Researcher: The target is a YkgJ family cysteine cluster protein from Arcobacter sp., possibly just one domain of it, and the binder is a 63-residue minibinder.

Target sequence: MSFKTQVEKVAQQMQQVGIEYDKLFDNFGIKLYEKLSMKKGSCEQVDIVHKELDEILDAFSLYFPSKSVIACQAKCSSCCSFPIHCPPQTIEHIAKHIETNYSKEEIKNLIVAFHKNIKERKAPYFRATCPFLGEDKCCKIYEQRPLVCRWFTSPDASLCERSIQSGETIPQQQTQHRIYQLANTALVLTSKNKENDNAQVEFIPAILQRLEEEKCEE

Starting binder: GSPRFRRLAREFFRRAEELLRRSKSREEFLEGFLELFKEYIPMMRPEDAKEFLEKAERFLRGL

Modelled complex:
Amino acid sequence: MSFKTQVEKVAQQMQQVGIEYDKLFDNFGIKLYEKLSMKKGSCEQVDIVHKELDEILDAFSLYFPSKSVIACQAKCSSCCSFPIHCPPQTIEHIAKHIETNYSKEEIKNLIVAFHKNIKERKAPYFRATCPFLGEDKCCKIYEQRPLVCRWFTSPDASLCERSIQSGETIPQQQTQHRIYQLANTALVLTSKNKENDNAQVEFIPAILQRLEEEKCEE
Amino acid sequence: GSPRFRRLAREFFRRAEELLRRSKSREEFLEGFLELFKEYIPMMRPEDAKEFLEKAERFLRGL
């Protein structure tokens, strides 16, 4: 086989790789939106999103091995101080988890911690340690984390530490970030909250409001 | 492209030229080039991916 023939074969293979790369995103986004549109419950929607994310990220890792440097490790908690927004369904999913798995005393203490956290978040960067961060540096709701907490990566731990004070942007892994953004958009677009279509909510205040609403209805 | 794309593309082609120099055969180079392409394409934004493919194809055809 001539070198020119071999080159054209590899060029065709690269074109196919490009097609498969694009197909992952197109199929994922459409499939997810359709599945979520057929569900009435916020918790069901979040469970579907988590399952579909696990599947596509596994498939992606098999086909597109990454060599990117990621400094994030277990018990690294610098990003747990960032202000975050999430789809309304995530709030309900976390609230149901708390109501099922936390004692009344734990919920009371959490509400107090949320009020303190909101008061501590000051301009310009609104940093304060998330109330869900345990003393062991592990998230108490790890499996129920908002999508932004799931996708966040950093090439350099010192960037995360500096951003707490400086507000500087931390580069994300493009493919993983794109997949998670498609899932986030699908949740927002299928939200049953009629007051604010296509809007995310601020994580800590929204959880607090949700927990206090249930407390009042007792 | 974006500044991020230009930086990533420069790095890719630098490594491709090093791979060409180090490879012991045409087949070794071409297999390595495809693997290098698979490493970089996911780091590209969707709007940059087509341009990246075209530049990578041009590099191969210019050999």

What does the site look like?

Modeller: The target offers a helical face running from Phe3 through Val10, Met14 and Val17 to Tyr21, a loop from Phe64 to Ser68, and a stretch around Gln174 and Arg178. The binder's second and third helices cover most of this. All structures here are predicted, and every verdict on binding comes from scoring their interfaces, not from measurement.

Researcher: Round one changes the starting binder, our first baseline, by Leu30→Lys. How does it fare?

Modeller: Predicted binding is far weaker. The binder's Leu30, in helix two, rests against the target's Phe3, Gln6 and Val10, whereas the lysine variant cannot be placed reliably. A charge on that largely greasy patch is probably costly.

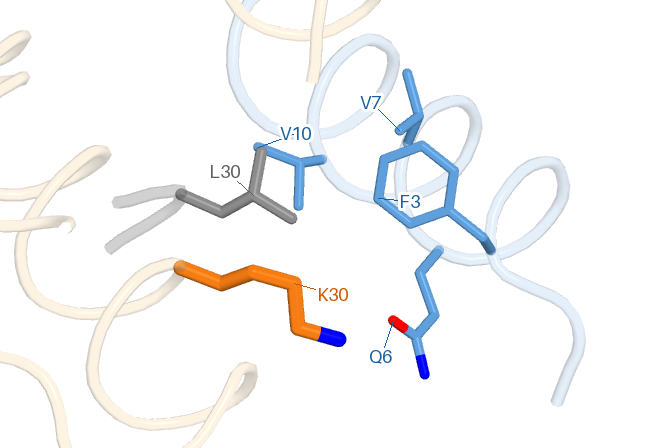
Leu30→Lys near target Phe3, Gln6, Val7 and Val10, with the old side chain gray, the new one orange and target residues blue. Here and below, any dashes link polar atoms that lie close in one sampled model; the text counts only contacts that most of the models share.

Researcher: What about Arg26→Met + Glu39→Trp?

Modeller: The pair underperforms in silico. In the baseline's second helix, Arg26 touches target Phe3 and Glu39 lies against target Lys67. The variant has no trustworthy binding mode. Losing an acid beside that lysine may hurt, but the two mutations cannot be separated.

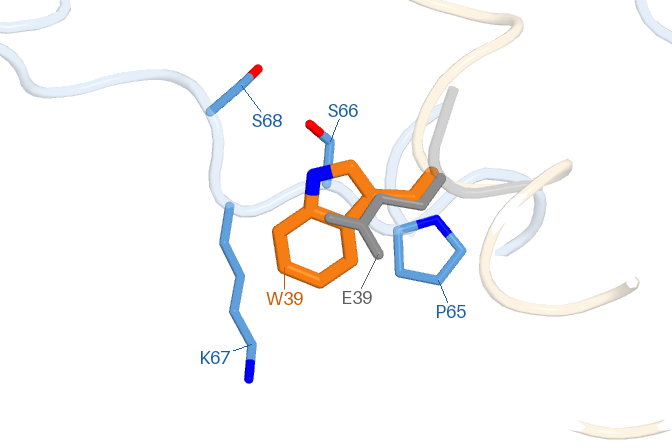
Glu39→Trp beside the target loop from Pro65 to Ser68.

Researcher: And Arg26→Asp + Met43→Glu?

Modeller: This variant is superior by the score and becomes the baseline. Asp26 keeps the contact with target Phe3. Met43, also in helix two, only grazes the target, while Glu43 hydrogen-bonds to target Ser66 and Ser68 and to the backbone of Lys67 and Ser68. A carboxylate suits those hydroxyl and amide donors, though this round cannot divide the credit.

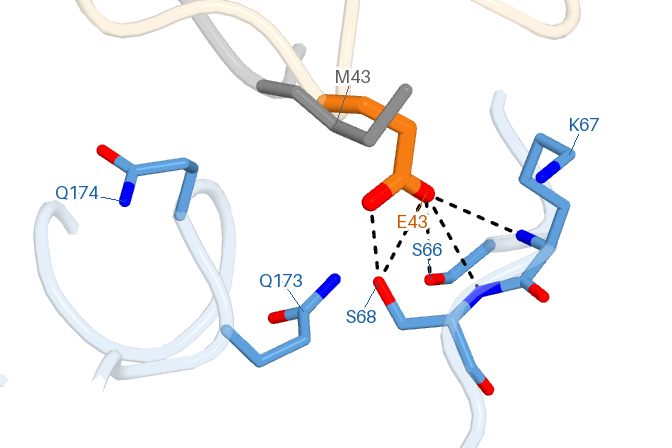
Met43→Glu with target Ser66, Lys67, Ser68, Gln173 and Gln174.

Researcher: How does Lys38→Tyr compare with that baseline?

Modeller: It is far inferior by the score. Lys38, in helix two, leans on target Val17, and the tyrosine reaches Phe64 as well. Elsewhere some contacts appear, but binder Leu34 loses target Met14 and binder Pro42 loses target Tyr21. The ring may shift the helix, although the contacts hardly explain so large a drop.

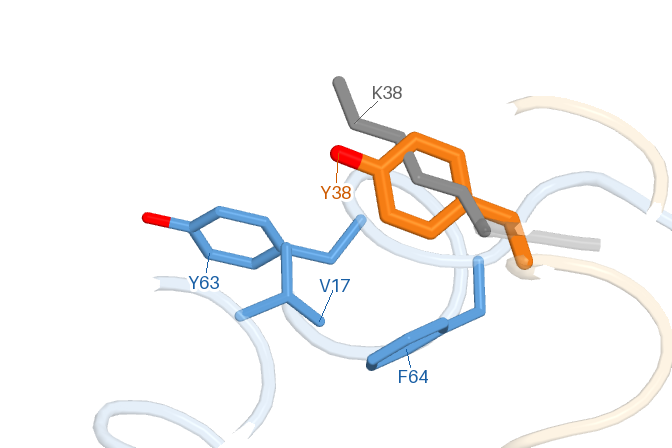
Lys38→Tyr near target Val17, Tyr63 and Phe64.

Researcher: What happens with Lys38→Arg + Arg45→Phe?

Modeller: Predicted binding is much weaker. The baseline sets Lys38 against target Val17 and the loop residue Arg45 against target Gln174, while the variant's placement is uncertain. Phenylalanine may suit that polar neighbour poorly, or position 38 may dislike bulkier side chains.

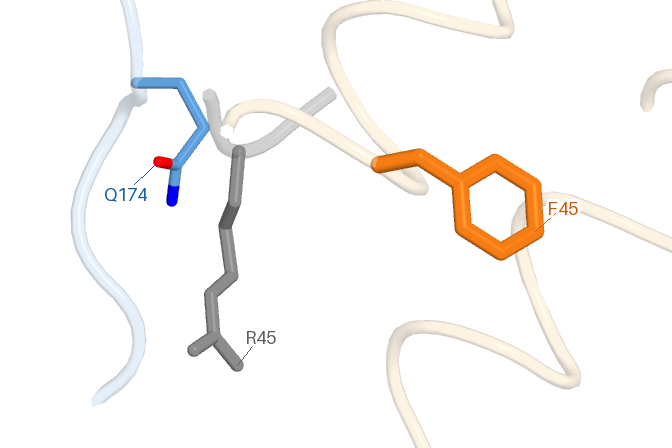
Arg45→Phe near target Gln174, with the variant laid onto the earlier design's pose.

Researcher: What does Glu43→Ala do?

Modeller: It underperforms in silico. Alanine cannot make the glutamate's hydrogen bonds to the target's Ser66 to Ser68 loop, and merely brushes target Gln174. As a lone mutation, it shows that Glu43 contributes in the model, most likely through those bonds.

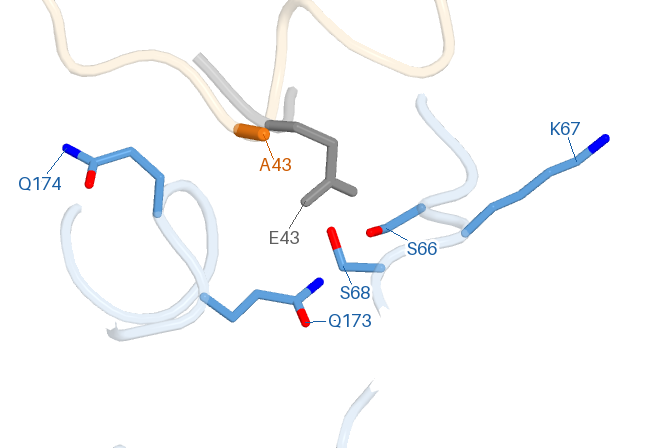
Glu43→Ala with target Ser66, Lys67, Ser68, Gln173 and Gln174.

Researcher: And Leu34→His?

Modeller: By the score, it is inferior. Leu34, in helix two, covers target Gln13 and Met14, and histidine keeps only Gln13. Binder Ile41 picks up target Phe64, but the polar ring seems a poorer partner for methionine than leucine is.

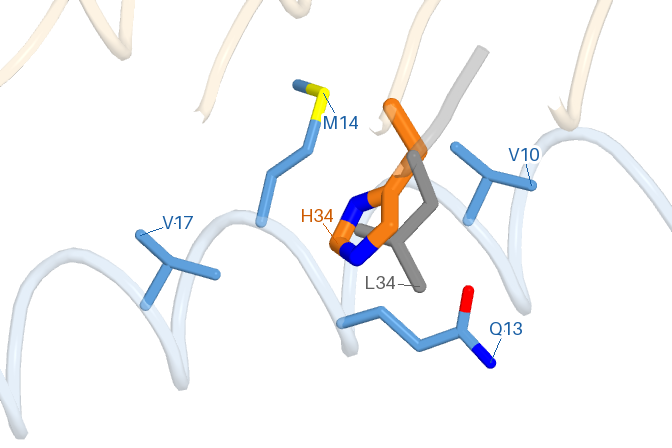
Leu34→His near target Val10, Gln13, Met14 and Val17.

Researcher: Where does Asp26→Val + Pro42→Arg land?

Modeller: Predicted binding is weaker. Val26 still touches target Phe3. Pro42, in helix two, sits against target Tyr21 and Phe64, while arginine contacts Phe60 and Phe64 through Ser66 and hydrogen-bonds to the Phe64 backbone. Meanwhile, binder Glu43 loses its bonds to both serine side chains, and binder Leu30 leaves target Phe3. Arginine may disturb the glutamate's hold on the loop, but valine could share the blame.

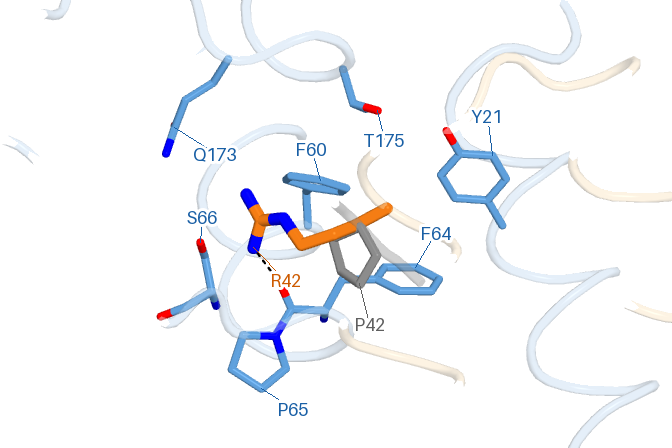
Pro42→Arg among target Tyr21, Phe60, Phe64, Pro65, Ser66 and Thr175.

Researcher: What about Arg4→Lys + Glu11→Tyr, in the first helix?

Modeller: Together they underperform in silico. Position 4 only skims the target near Gln174 with either side chain. Glu11, however, forms a salt bridge with target Lys67, and tyrosine finds no lasting partner. The lost charge pair is a plausible cause, though it is not isolated.

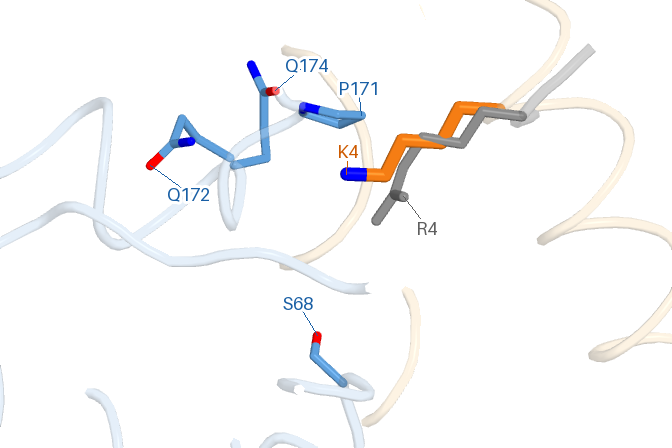
Arg4→Lys near target Ser68, Pro171, Gln172 and Gln174.

Researcher: How does Phe37→Tyr fare?

Modeller: It outperforms the baseline in silico and replaces it, joining Asp26 and Glu43. Phe37, in helix two, touches target Met14 and Val17, and tyrosine keeps only Met14. Binder Lys38 gains target Phe64, and binder Ile41 takes over target Tyr21 from Pro42. Binder Arg15 also comes near target Lys67, a like charge. The hydroxyl makes no evident hydrogen bond to the target, so the benefit may come from a small resettling of the helix.

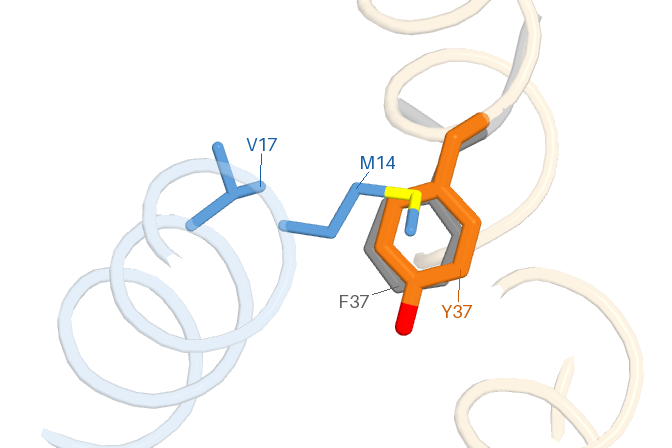
Phe37→Tyr beside target Met14 and Val17.

Researcher: What does Pro42→Ala do from there?

Modeller: Predicted binding is weaker. Proline's contact with target Phe64 gives way to one with Tyr21, plus backbone hydrogen bonds to Tyr21 and Thr175. But binder Ile41 loses Tyr21, Glu11 loses its salt bridge to target Lys67, and Glu43 loses its bond to that lysine's backbone. Proline's rigid ring may help position its neighbours, since both replacements tried cost Glu43 some bonding.

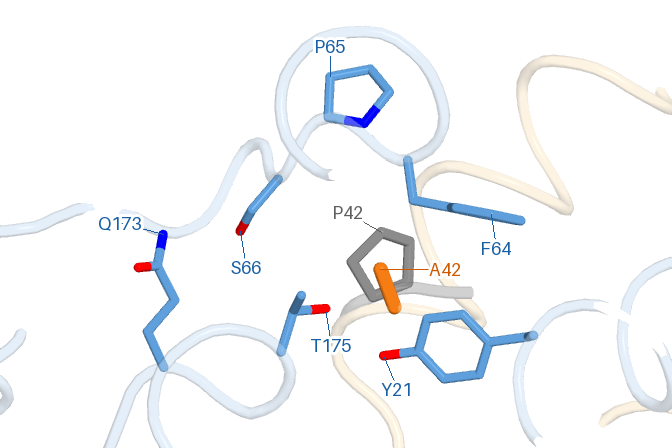
Pro42→Ala among target Tyr21, Phe64, Pro65, Ser66 and Thr175.

Researcher: And Lys50→Gly?

Modeller: The two designs are about level by the score, so the baseline stays. Neither residue makes a lasting target contact from this spot in helix three, which probably explains the indifference.

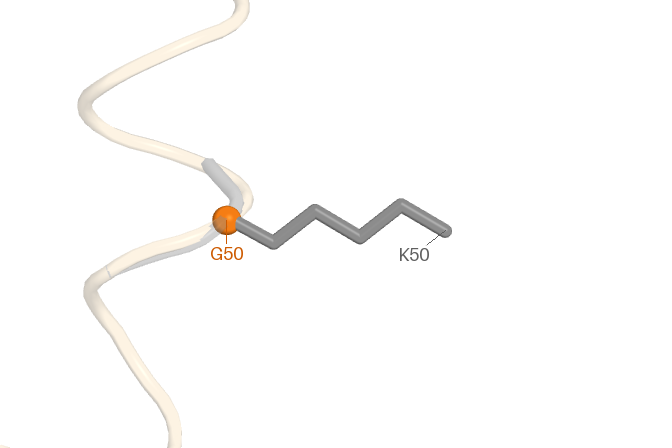
Lys50→Gly, with no target residue close enough to be drawn.

Researcher: What about Gly62→Ser?

Modeller: Predicted binding is essentially unchanged, and the mutation is not kept. At this position, near the end of helix three, neither glycine nor serine steadily engages the target.

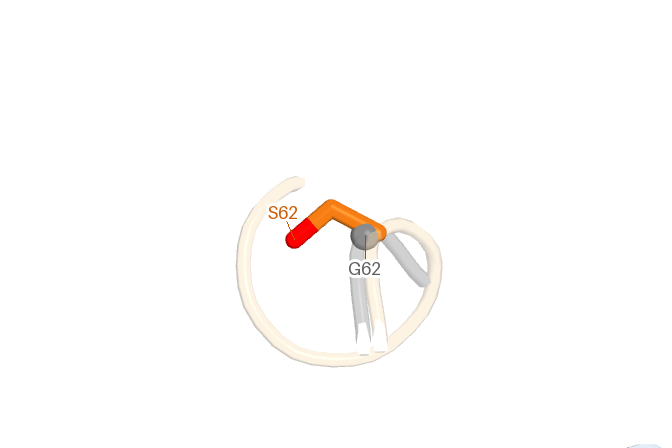
Gly62→Ser, with no target residue near enough to show.

Researcher: How does Ile41→Tyr + Pro42→Ala compare?

Modeller: It is inferior by the score. Ile41, in helix two, touches target Tyr21, and tyrosine spreads across Val17, Gly18 and Tyr21. Ala42 trades target Phe64 for Phe60 and a backbone bond to Thr175. Binder Glu11 again loses its salt bridge, and Glu43 loses its bond to target Ser66. Since Pro42→Ala scores lower alone, tyrosine's own effect is unclear here.

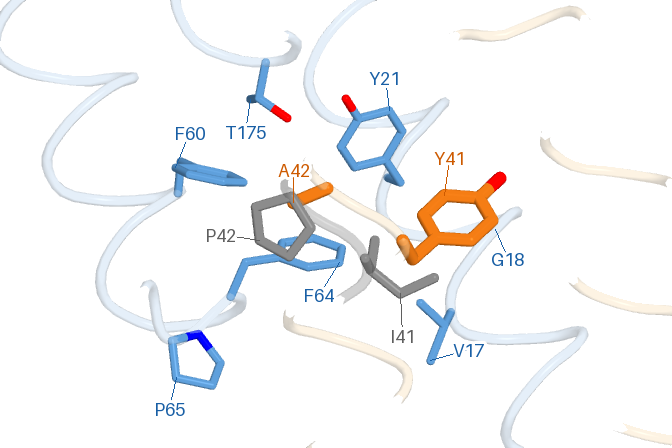
Ile41→Tyr + Pro42→Ala among target Val17, Gly18, Tyr21, Phe60, Phe64 and Thr175.

Researcher: And Arg22→Ser + Ile41→Tyr?

Modeller: In silico, this pair underperforms. Position 22, in helix one, has no stable target contact before or after. Tyr41 again extends from target Tyr21 to Val17 and Gly18, while binder Lys38 loses target Phe64. That makes tyrosine the likelier cause, though serine could affect the binder's own helix.

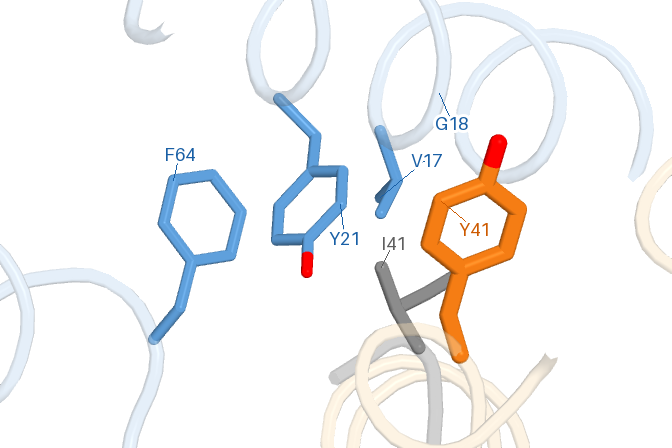
Ile41→Tyr near target Val17, Gly18, Tyr21 and Phe64.

Researcher: What comes of Pro46→Glu?

Modeller: It performs about the same in silico, so proline stays. Pro46, at the start of helix three, lies against target Arg178. Glutamate keeps that contact and adds a salt bridge, but a charge pair at the rim may gain little over contact with water.

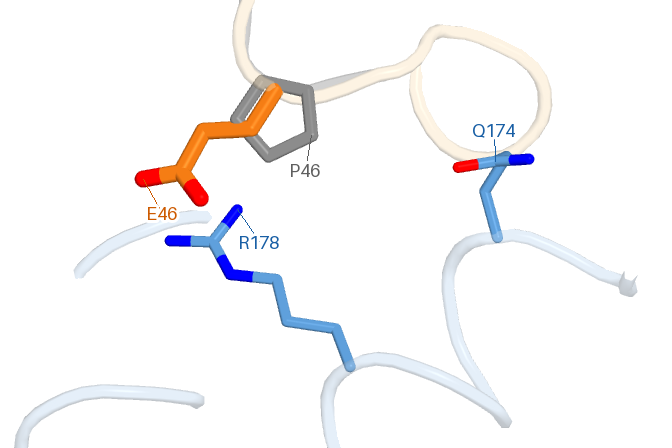
Pro46→Glu beside target Gln174 and Arg178.

Researcher: What about Ile41→Tyr alone?

Modeller: Predicted binding is weaker, and this time the tyrosine is responsible. It again adds target Val17 and Gly18 to isoleucine's Tyr21 contact, while binder Lys38 loses target Phe64 and binder Pro46 loses target Arg178. All three Tyr41 variants score lower, which suggests that the larger ring unsettles the surrounding fit despite touching more of the target.

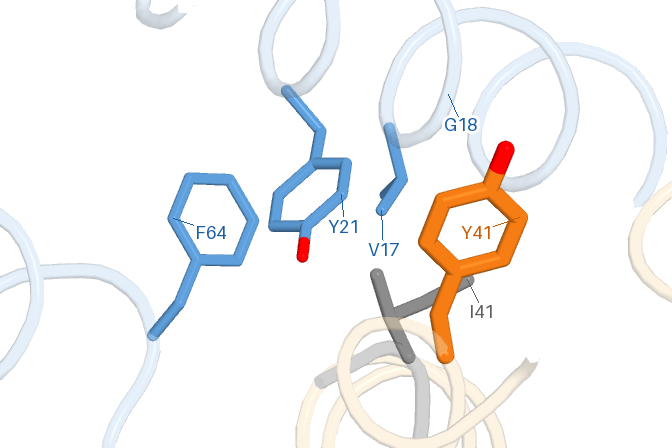
Ile41→Tyr on its own, with target Val17, Gly18, Tyr21 and Phe64.

Researcher: Which design is best overall?

Modeller: The one carrying Arg26→Asp + Phe37→Tyr + Met43→Glu. It is far superior to the start by the score, and its interface is predicted with confidence.

Final binder: GSPRFRRLAREFFRRAEELLRRSKSDEEFLEGFLELYKEYIPEMRPEDAKEFLEKAERFLRGL

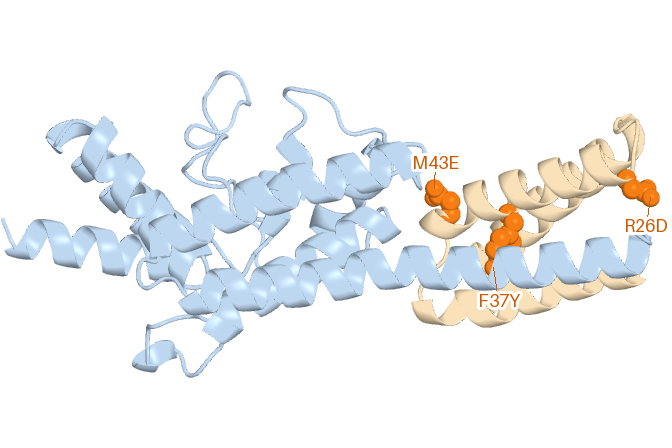
The whole final complex, with the target pale blue, the binder pale orange and side chains that differ from the start as orange spheres.

Researcher: So what does this target want from a binder?

Modeller: The predictions favor a nonpolar surface along the target's first helix. Binder Leu30 covers target Phe3 and Val10, Leu34 covers Met14, and tyrosine is preferred to phenylalanine at 37. Binder Phe33, Leu53, Ala56, Leu60 and Leu63 complete that surface, and Arg61 pairs with target Glu8, though none of these is varied. Around target Val17, Tyr21 and Phe64, the favored binder residues are Lys38, Ile41 and Pro42.

At the target's Ser66 to Ser68 loop, the predictions favor acids: Glu43 for its hydrogen bonds and, less certainly, Glu11 and Glu39 beside Lys67. Asp26 is retained, but its separate value is unknown. Binder positions 46, 50 and 62 tolerate the changes tried.

The predictions argue against lysine at 30, histidine at 34, tyrosine at 38 or 41, and alanine at 42 or 43. Extra contacts alone do not ensure stronger predicted binding, particularly when they come at the expense of contacts that neighbouring residues already make.